Biochemist: This site asks a binder to cover methionines, aromatic rings and aliphatic side chains while also satisfying the tyrosine hydroxyls and lysine charges among them. The target is a ribosomal protein S18 acetylase RimI-like enzyme from Flavobacterium.

Its sequence is: MIVIQNNSDYSFTDVRAIAQEVWPKTYGSILSQAQLDYMMDMMYSIEALQRQANEKQHQFIVAKENDISVGFASYEFDCNRTKKTKIHKIYVLSTQQGKGTGKILLDFIADEAKRQHNTAIFLNVNKYNSAQHFYMKLGFDIIEEEVIDIGSGYVMDDFVMEKEI

The starting minibinder, of 67 residues, is: MTREELLEKAKGASREEKINLIIEFYRDRVDKGVKLEKEDLKALIEIAAEEEDEKLAIFFIIAFARQ

Computed backbone of the complex, before any changes:
């Protein structure tokens, strides 16, 4: 069974370990192991995660299957004073495909957002990422498109997807 | 803009301002045909990662590896 843990029921080493498993599968064909290690230290160090929780008020949860950490998410209540909860991170190990672990994480966040009197949960997803179809099936709608022109023909093109709660 | 100017302008800047600064810094070098130096990359990804923009941080790493 999938159990969601928050607060002191997990450690940031669990979050880092999940990221360390996901990132090589995504970027290992274009980044060396040394580059992957560097990125893990920069983005998923215990200190970096602690700053997110303590200084930016990000909430962290970990999904566990039989005491094994298999996914995590982070979110922020009342983002920009809008009474909407922003999901900053959501990652699930590939071994969880078809088990509904992502939905379980999202449903937990929605319940927490309701308890904080927030009216919606939202996130950014790249326009060409097939994950948008997953979010649509779960009741998210595209409410905005954010386009950032980086130059020389490179564009970061994200949908803002929102689910009313 | 130099790396030192980027770092100085980013002090006390909002998330949106910081993201715009690092994109502008990168765009300026690309437009001029100038490769990113290792220390330039470090500054870009540190700011992007600290502002929780994983996609942009990943973009800079991939762009640096491919230049």
């Amino acid at each position: 069974m999938i159990v969601i843990q928050n607060n002191s029921d997990y450690s940031f080493t669990d979050v880092r370990a999940i990221a360390q498993e996901v990132w090589p599968k995504t970027y290992g064909s274009i980044l060396s192991q040394a580059q992957l290690d560097y990125m893990m230290d920069m983005m998923y160090s215990i200190e970096a995660l602690q700053r997110q929780a303590n200084e930016k008020q990000h909430q962290f949860i970990v999904a566990k299957e039989n005491d094994i950490s298999v996914g995590f998410a982070s979110y922020e209540f009342d983002c920009n004073r809008t009474k909407k909860t922003k999901i900053h991170k959501i990652y699930v190990l590939s071994t969880q495909q078809g088990k509904g672990t992502g939905k379980i994480l999202l449903d937990f966040i929605a319940d927490e957002a309701k308890r904080q009197h927030n009216t919606a949960i939202f996130l950014n997803v790249n326009k060409y990422n097939s994950a948008q179809h997953f979010y649509m099936k779960l009741g998210f709608d595209i409410i905005e498109e954010e386009v950032i022109d980086i130059g020389s023909g490179y564009v970061m093109d994200d949908f803002v997807m929102e689910k009313e709660i | 803009m130099t790396r030192e100017e980027l770092l100085e302008k980013a002090k006390g800047a909002s998330r949106e301002e910081k993201i715009n600064l690092i994109i502008e810094f990168y765009r300026d070098r690309v437009d001029k045909g100038v490769k990113l130096e290792k220390e330039d990359l470090k500054a870009l990804i540190e700011i992007a990662a600290e502002e929780e923009d994983e996609k942009l941080a990943i973009f800079f790493i991939i762009a640096f590896a491919r230049q």

How do the two meet?

Structural biologist: All structures here are predictions, and the binding changes are computed from them rather than measured. Binder helix 4 supplies a run of hydrophobic side chains, along with E54, which hydrogen-bonds to target Y44 and Y91. Helix 3 lies against target Y38, M42 and M43, and helix 2 against the target strand carrying I148 and I150.

Biochemist: What does I23V+D31Y do in binder helix 2?

Structural biologist: Predicted binding is essentially unchanged, so the starting sequence remains the working design. The shorter valine touches target I150 in place of I148, trading one hydrophobic contact for another. Neither residue at position 31 engages the target consistently.

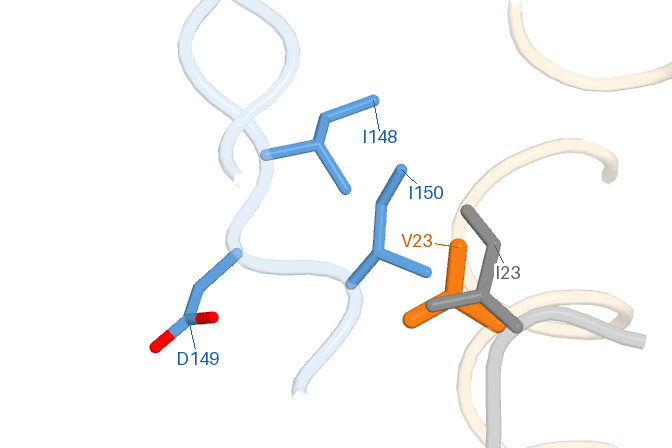
I23V with target I148, D149 and I150; close-ups show the old side chain in gray, the new in orange and target residues in blue. Only one of the repeated predictions is pictured each time, with dashes for its possible hydrogen bonds; only those that persist from model to model count as bonds in the text.

Biochemist: And R27Q+E51L, in helices 2 and 3?

Structural biologist: The calculation is indifferent. Glutamine gives up arginine's packing against target D149 and I150, and hydrogen-bonds to the backbone of I150 instead of D149. Binder E51 only grazes target K56, so leucine has little contact to lose.

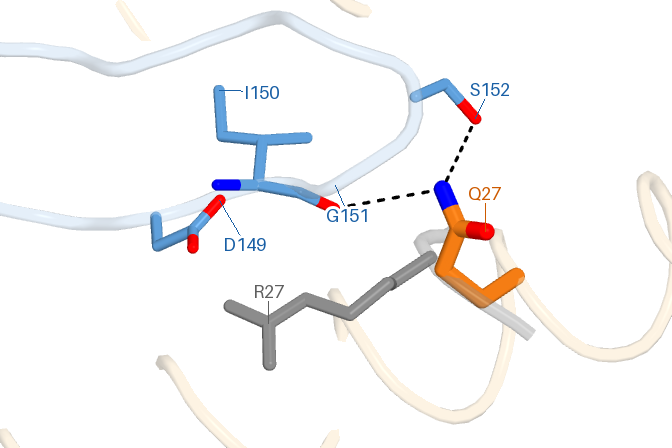
R27Q beside target D149, I150, G151 and S152.

Biochemist: What about E50I+R66H, in helices 3 and 4?

Structural biologist: There is no appreciable predicted change. The backbone hydrogen bond between binder position 50 and target K56 survives the swap, and position 66 has no stable partner either way.

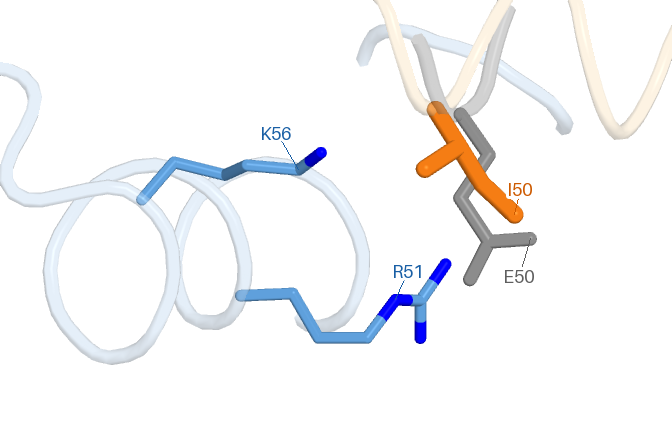
E50I with target R51 and K56.

Biochemist: How does I45F+E54Q fare in those same helices?

Structural biologist: It is a predicted loss, and the variant cannot be placed reliably. Binder I45 normally rests on target Y38, while E54 bonds to target Y44 and Y91. A bulky ring may crowd the first site, or a neutral amide may suit the hydroxyls less than a carboxylate.

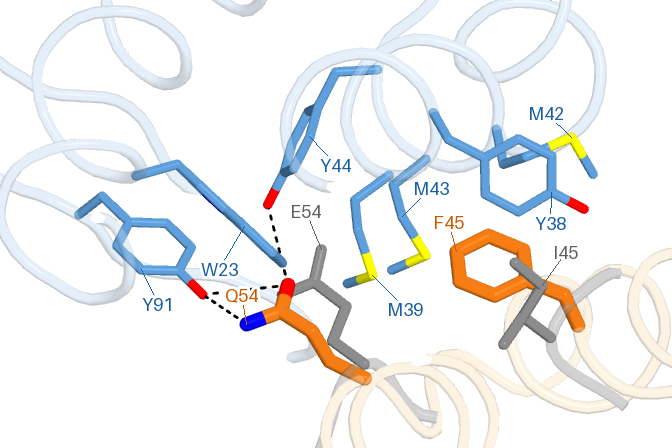
I45F+E54Q among target Y38, M43, Y44 and Y91.

Biochemist: And E46D+L56A, shortening a side chain in each?

Structural biologist: That variant is less likely to bind, by the model, and has no dependable pose. Binder E46 and L56 lie against target M42 and M156 respectively, and their replacements may fall short.

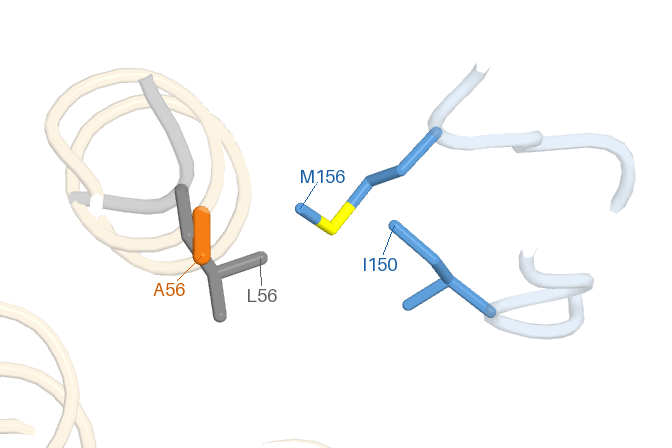
L56A near target I150 and M156.

Biochemist: What happens with V30S+K55A, in helices 2 and 4?

Structural biologist: A large predicted gain makes this the working design. The local contacts do not explain it: serine loses a glancing contact with target S152, and alanine gives up a salt bridge to target D158 while only brushing M156. Elsewhere, binder R15 gains a salt bridge to target E146, and binder I19 and F59 reach target I148 and V155, although I23 and R27 lose contacts. Perhaps removing the long lysine lets the binder settle better, but the two mutations cannot be separated.

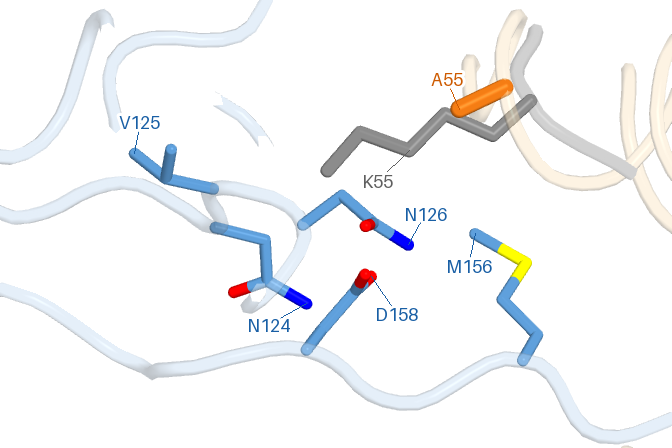
K55A with target N124, M156 and D158.

Biochemist: With those carried forward, what does E54D+F59W do in helix 4?

Structural biologist: The calculation disfavors it. Aspartate keeps the hydrogen bonds to target Y44 and Y91, and the salt bridge to target K89 that E54 now makes, but loses packing against Y91. Tryptophan retains target I150, V155 and M156 but loses Y154. Similar chemistry may be insufficient when the shape changes.

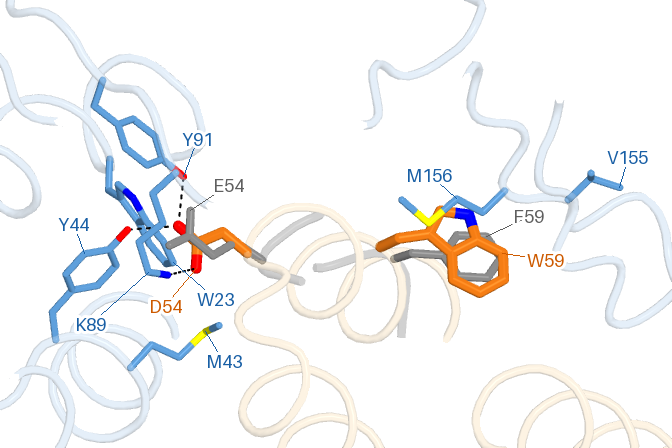
E54D+F59W amid target Y44, K89, Y91, V155 and M156.

Biochemist: And A48W+L56I, in helices 3 and 4?

Structural biologist: It is computed to be strongly unfavorable. Binder A48 skims target M43, and tryptophan finds no lasting partner. Isoleucine touches target I148 and M156 just as leucine does, while binder A57 loses target M39. These modest differences leave the size of the loss unexplained.

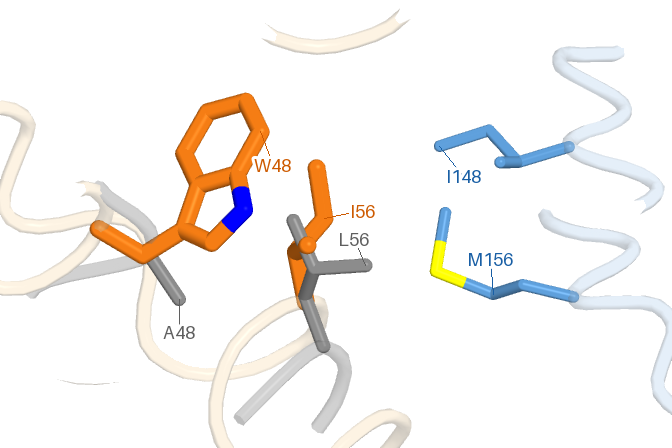
A48W+L56I with target I148 and M156.

Biochemist: What about the helix 3 neighbors, A49H+E50R?

Structural biologist: The model makes binding much less likely and offers no trustworthy pose. In the working design, A49 sits against target M42, and both positions make backbone hydrogen bonds with target K56. Histidine may be too large, or arginine may be repelled by that lysine.

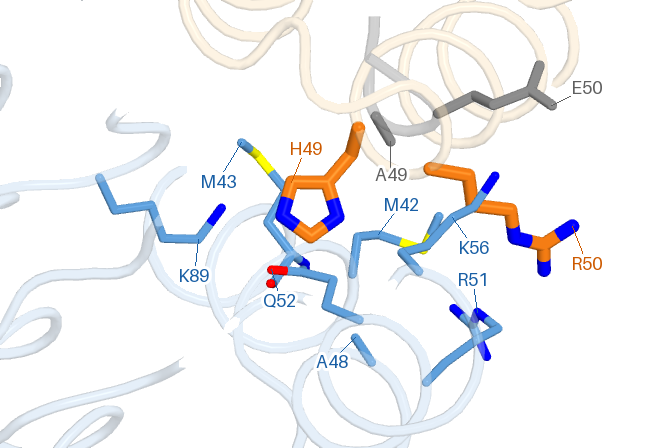
A49H+E50R near target M42, M43, R51 and K56.

Biochemist: How about R15S+I61Y, in helices 2 and 4?

Structural biologist: This is a predicted loss. Serine removes the salt bridge to target E146, though also a likely repulsion from target K86. Tyrosine keeps isoleucine's contacts with target L31 and M39 and adds Q35. Binder I19 and F59 lose their recently acquired packing, which may contribute.

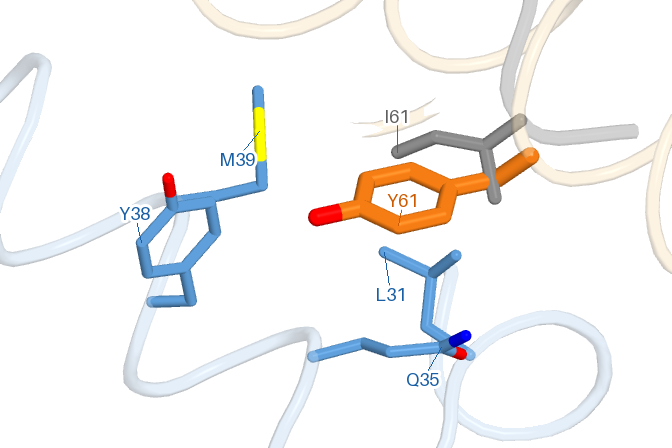
I61Y with target L31, Q35, Y38 and M39.

Biochemist: And E51R+L56E, in helices 3 and 4?

Structural biologist: It is heavily disfavored by the calculation, with the binding geometry left uncertain. Binder E51 scarcely reaches target H88, whereas L56 covers target I148 and M156. Burying a carboxylate against those nonpolar groups is probably costly, though the arginine may matter too.

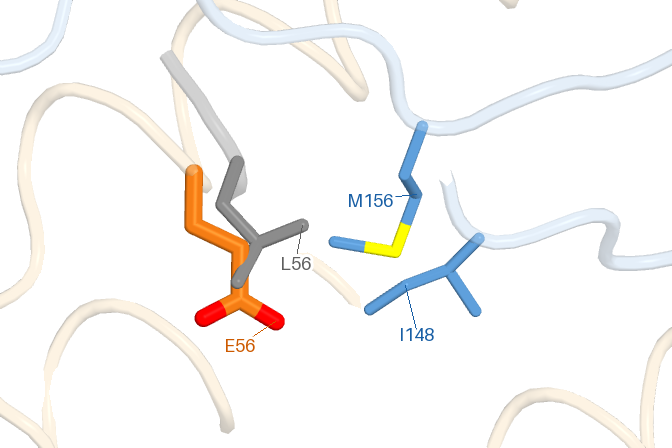
L56E beside target I148 and M156.

Biochemist: What does I58E+A63V do within helix 4?

Structural biologist: It brings a large predicted loss. Binder I58 nestles against target W23 and Y27; glutamate hydrogen-bonds to Y27 but loses W23. Position 63 touches target Y154 either way. One new hydrogen bond probably cannot repay stripping water from a charge among aromatic rings.

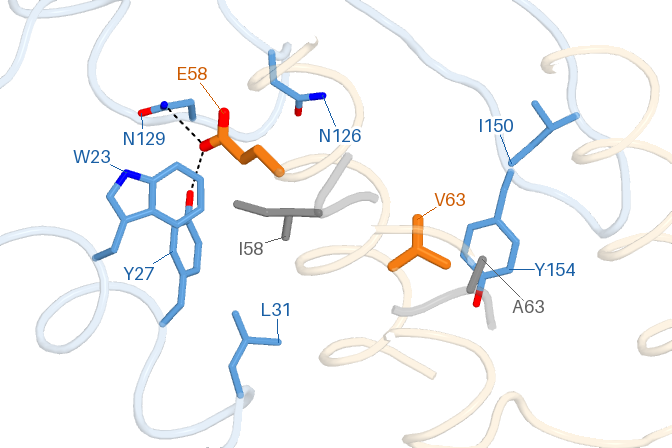
I58E+A63V with target W23, Y27 and Y154.

Biochemist: And Y26F+A57Y, in helices 2 and 4?

Structural biologist: The pair is computed to be unfavorable. Phenylalanine preserves the contact with target I150. Tyrosine at 57 keeps target M39, adds M43 and hydrogen-bonds to the backbone of Q35 and M39, but binder I61 loses its hold on M39. The new ring may gain its contacts at a neighbor's expense.

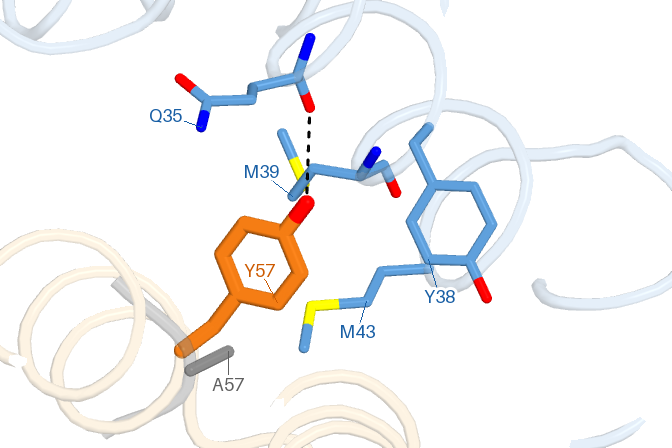
A57Y among target Q35, Y38, M39 and M43.

Biochemist: How does R15K+F59L compare, again in helices 2 and 4?

Structural biologist: By the model, it is less likely to bind. Lysine stays near the like charge of target K86 without arginine's salt bridge to target E146. Leucine touches the same target residues as phenylalanine, perhaps less fully. Binder E54 also loses its salt bridge to target K89, so the cost may be spread out.

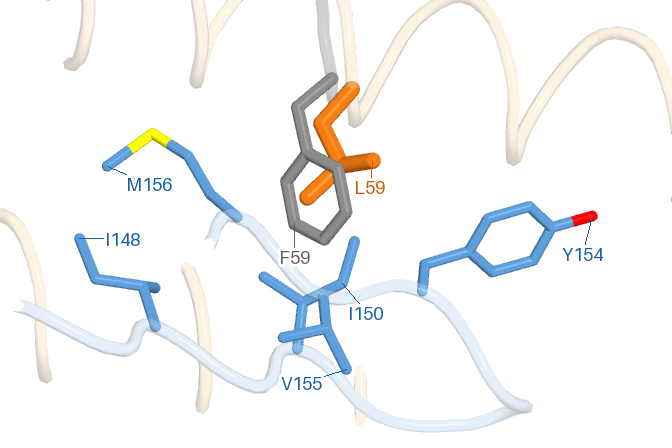
F59L with target I150, Y154, V155 and M156.

Biochemist: What about Y26L+R66E in those helices?

Structural biologist: The calculation disfavors it, for reasons the contacts do not reveal. Leucine still meets target I150, and glutamate keeps the packing and backbone hydrogen bond that R66 makes with target Y154 in the working design.

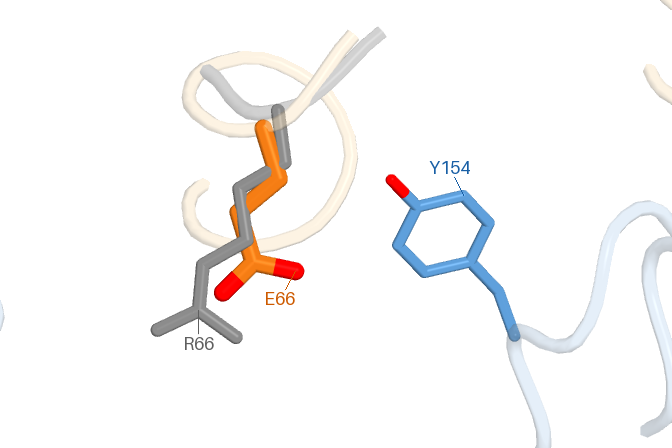
R66E next to target Y154.

Biochemist: And E52G+A55G, in the loop before helix 4 and in that helix itself?

Structural biologist: That is a predicted gain, and it becomes the working design. Binder E52 gives up a hydrogen bond to target Q52 and salt bridges to target K56 and K89, leaving only light contacts, and position 55 no longer brushes target M156. The pose shifts: binder I45 adds target M39 and M42, and binder R15 switches from target E146 to E76. Glycine's small size and backbone freedom may permit this reseating, though neither mutation can be credited alone.

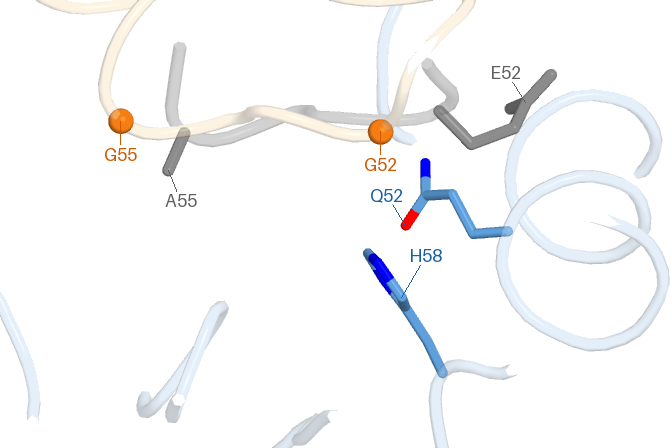
E52G+A55G with target Q52 and H58, the old binder superimposed on the new pose.

Biochemist: From there, what does Y26F+I58V do in helices 2 and 4?

Structural biologist: It is strongly disfavored by the calculation. Phenylalanine keeps target I150, and valine keeps target W23 and Y27 while adding L31. However, the pose moves, and binder R15, I45 and E51 lose target E76, M39 and K56 respectively. Removing just a hydroxyl and a methylene may be enough to upset the new seating.

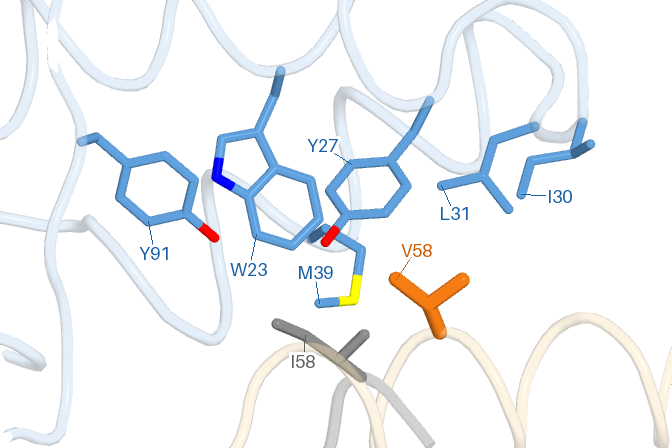
I58V amid target W23, Y27, I30 and L31.

Biochemist: And E46Q+E51H, in helix 3?

Structural biologist: Binding becomes far less likely, by the model. Glutamine loses the packing against target M42, and histidine replaces a salt bridge to target K56 with a faint contact. The pose shifts, returning binder R15 to target E146. One or both glutamates may help hold the working design's orientation.

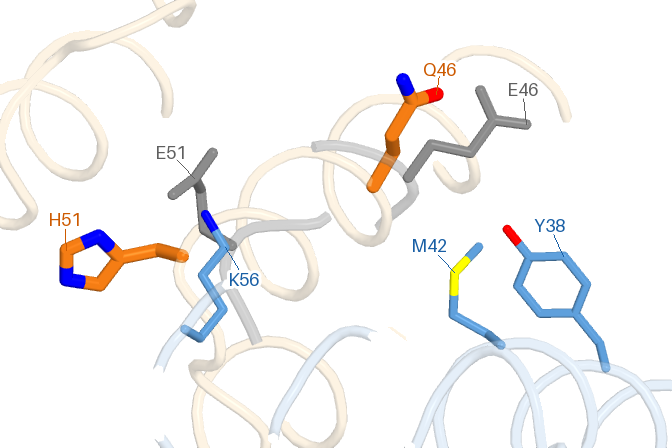
E46Q+E51H with target Y38, M42 and K56.

Biochemist: What about A49L+F64Y, in helices 3 and 4?

Structural biologist: It is computed to be unfavorable. Where alanine only skims the surface, leucine presses against target Y38, M39, M42 and M43, but binder I45 loses the first three of those. Position 64 stays marginal to target Q35. The leucine seems to compete for a patch that is already covered.

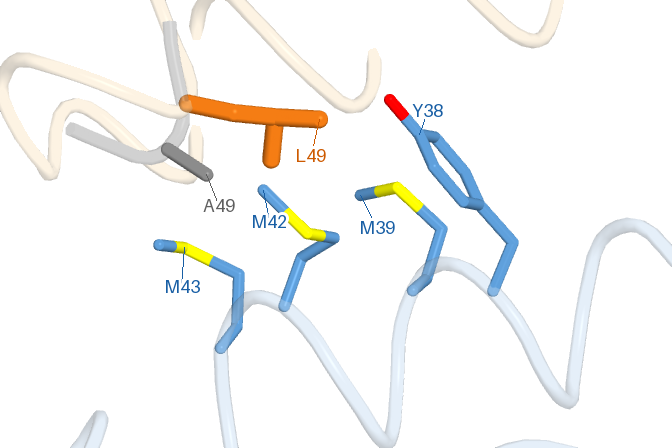
A49L among target Y38, M39, M42 and M43.

Biochemist: Which design comes out best overall?

Structural biologist: The one carrying V30S+E52G+K55G relative to the start. It shows a large predicted gain, and its interface is modelled with confidence.

Its sequence is: MTREELLEKAKGASREEKINLIIEFYRDRSDKGVKLEKEDLKALIEIAAEEGDEGLAIFFIIAFARQ

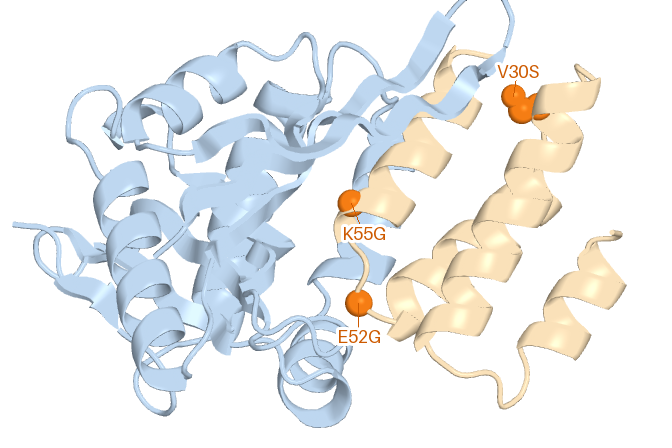
The whole final complex, with the target in pale blue, the binder in pale orange and side chains that differ from the start as orange spheres.

Biochemist: So what does this target want from a binder?

Structural biologist: The predictions favor a hydrophobic helix 4 with a well-placed carboxylate. Binder E54 satisfies target Y44, Y91 and K89. Binder I58 covers target W23 and Y27, F59 covers target I150 and M156, and I61 and I62 extend the packing to target I30, L31 and M39.

On one flank, they favor binder I45 and E46 against the target's methionine-rich helix, with an acidic E51 facing target K56. On the other, they favor binder Y26 on target I150 and R15 paired with a target glutamate. Glycines at binder positions 52 and 55 are favored together, even though the original residues make salt bridges.

Because the mutations come in pairs, advice on single positions is inference. Still, the predictions argue against charges at binder positions 56 and 58, extra bulk at 48, 49 and 57, and even conservative swaps at 54, 58 and 59. They also caution against enlarging a side chain to reach surface that its neighbor already covers.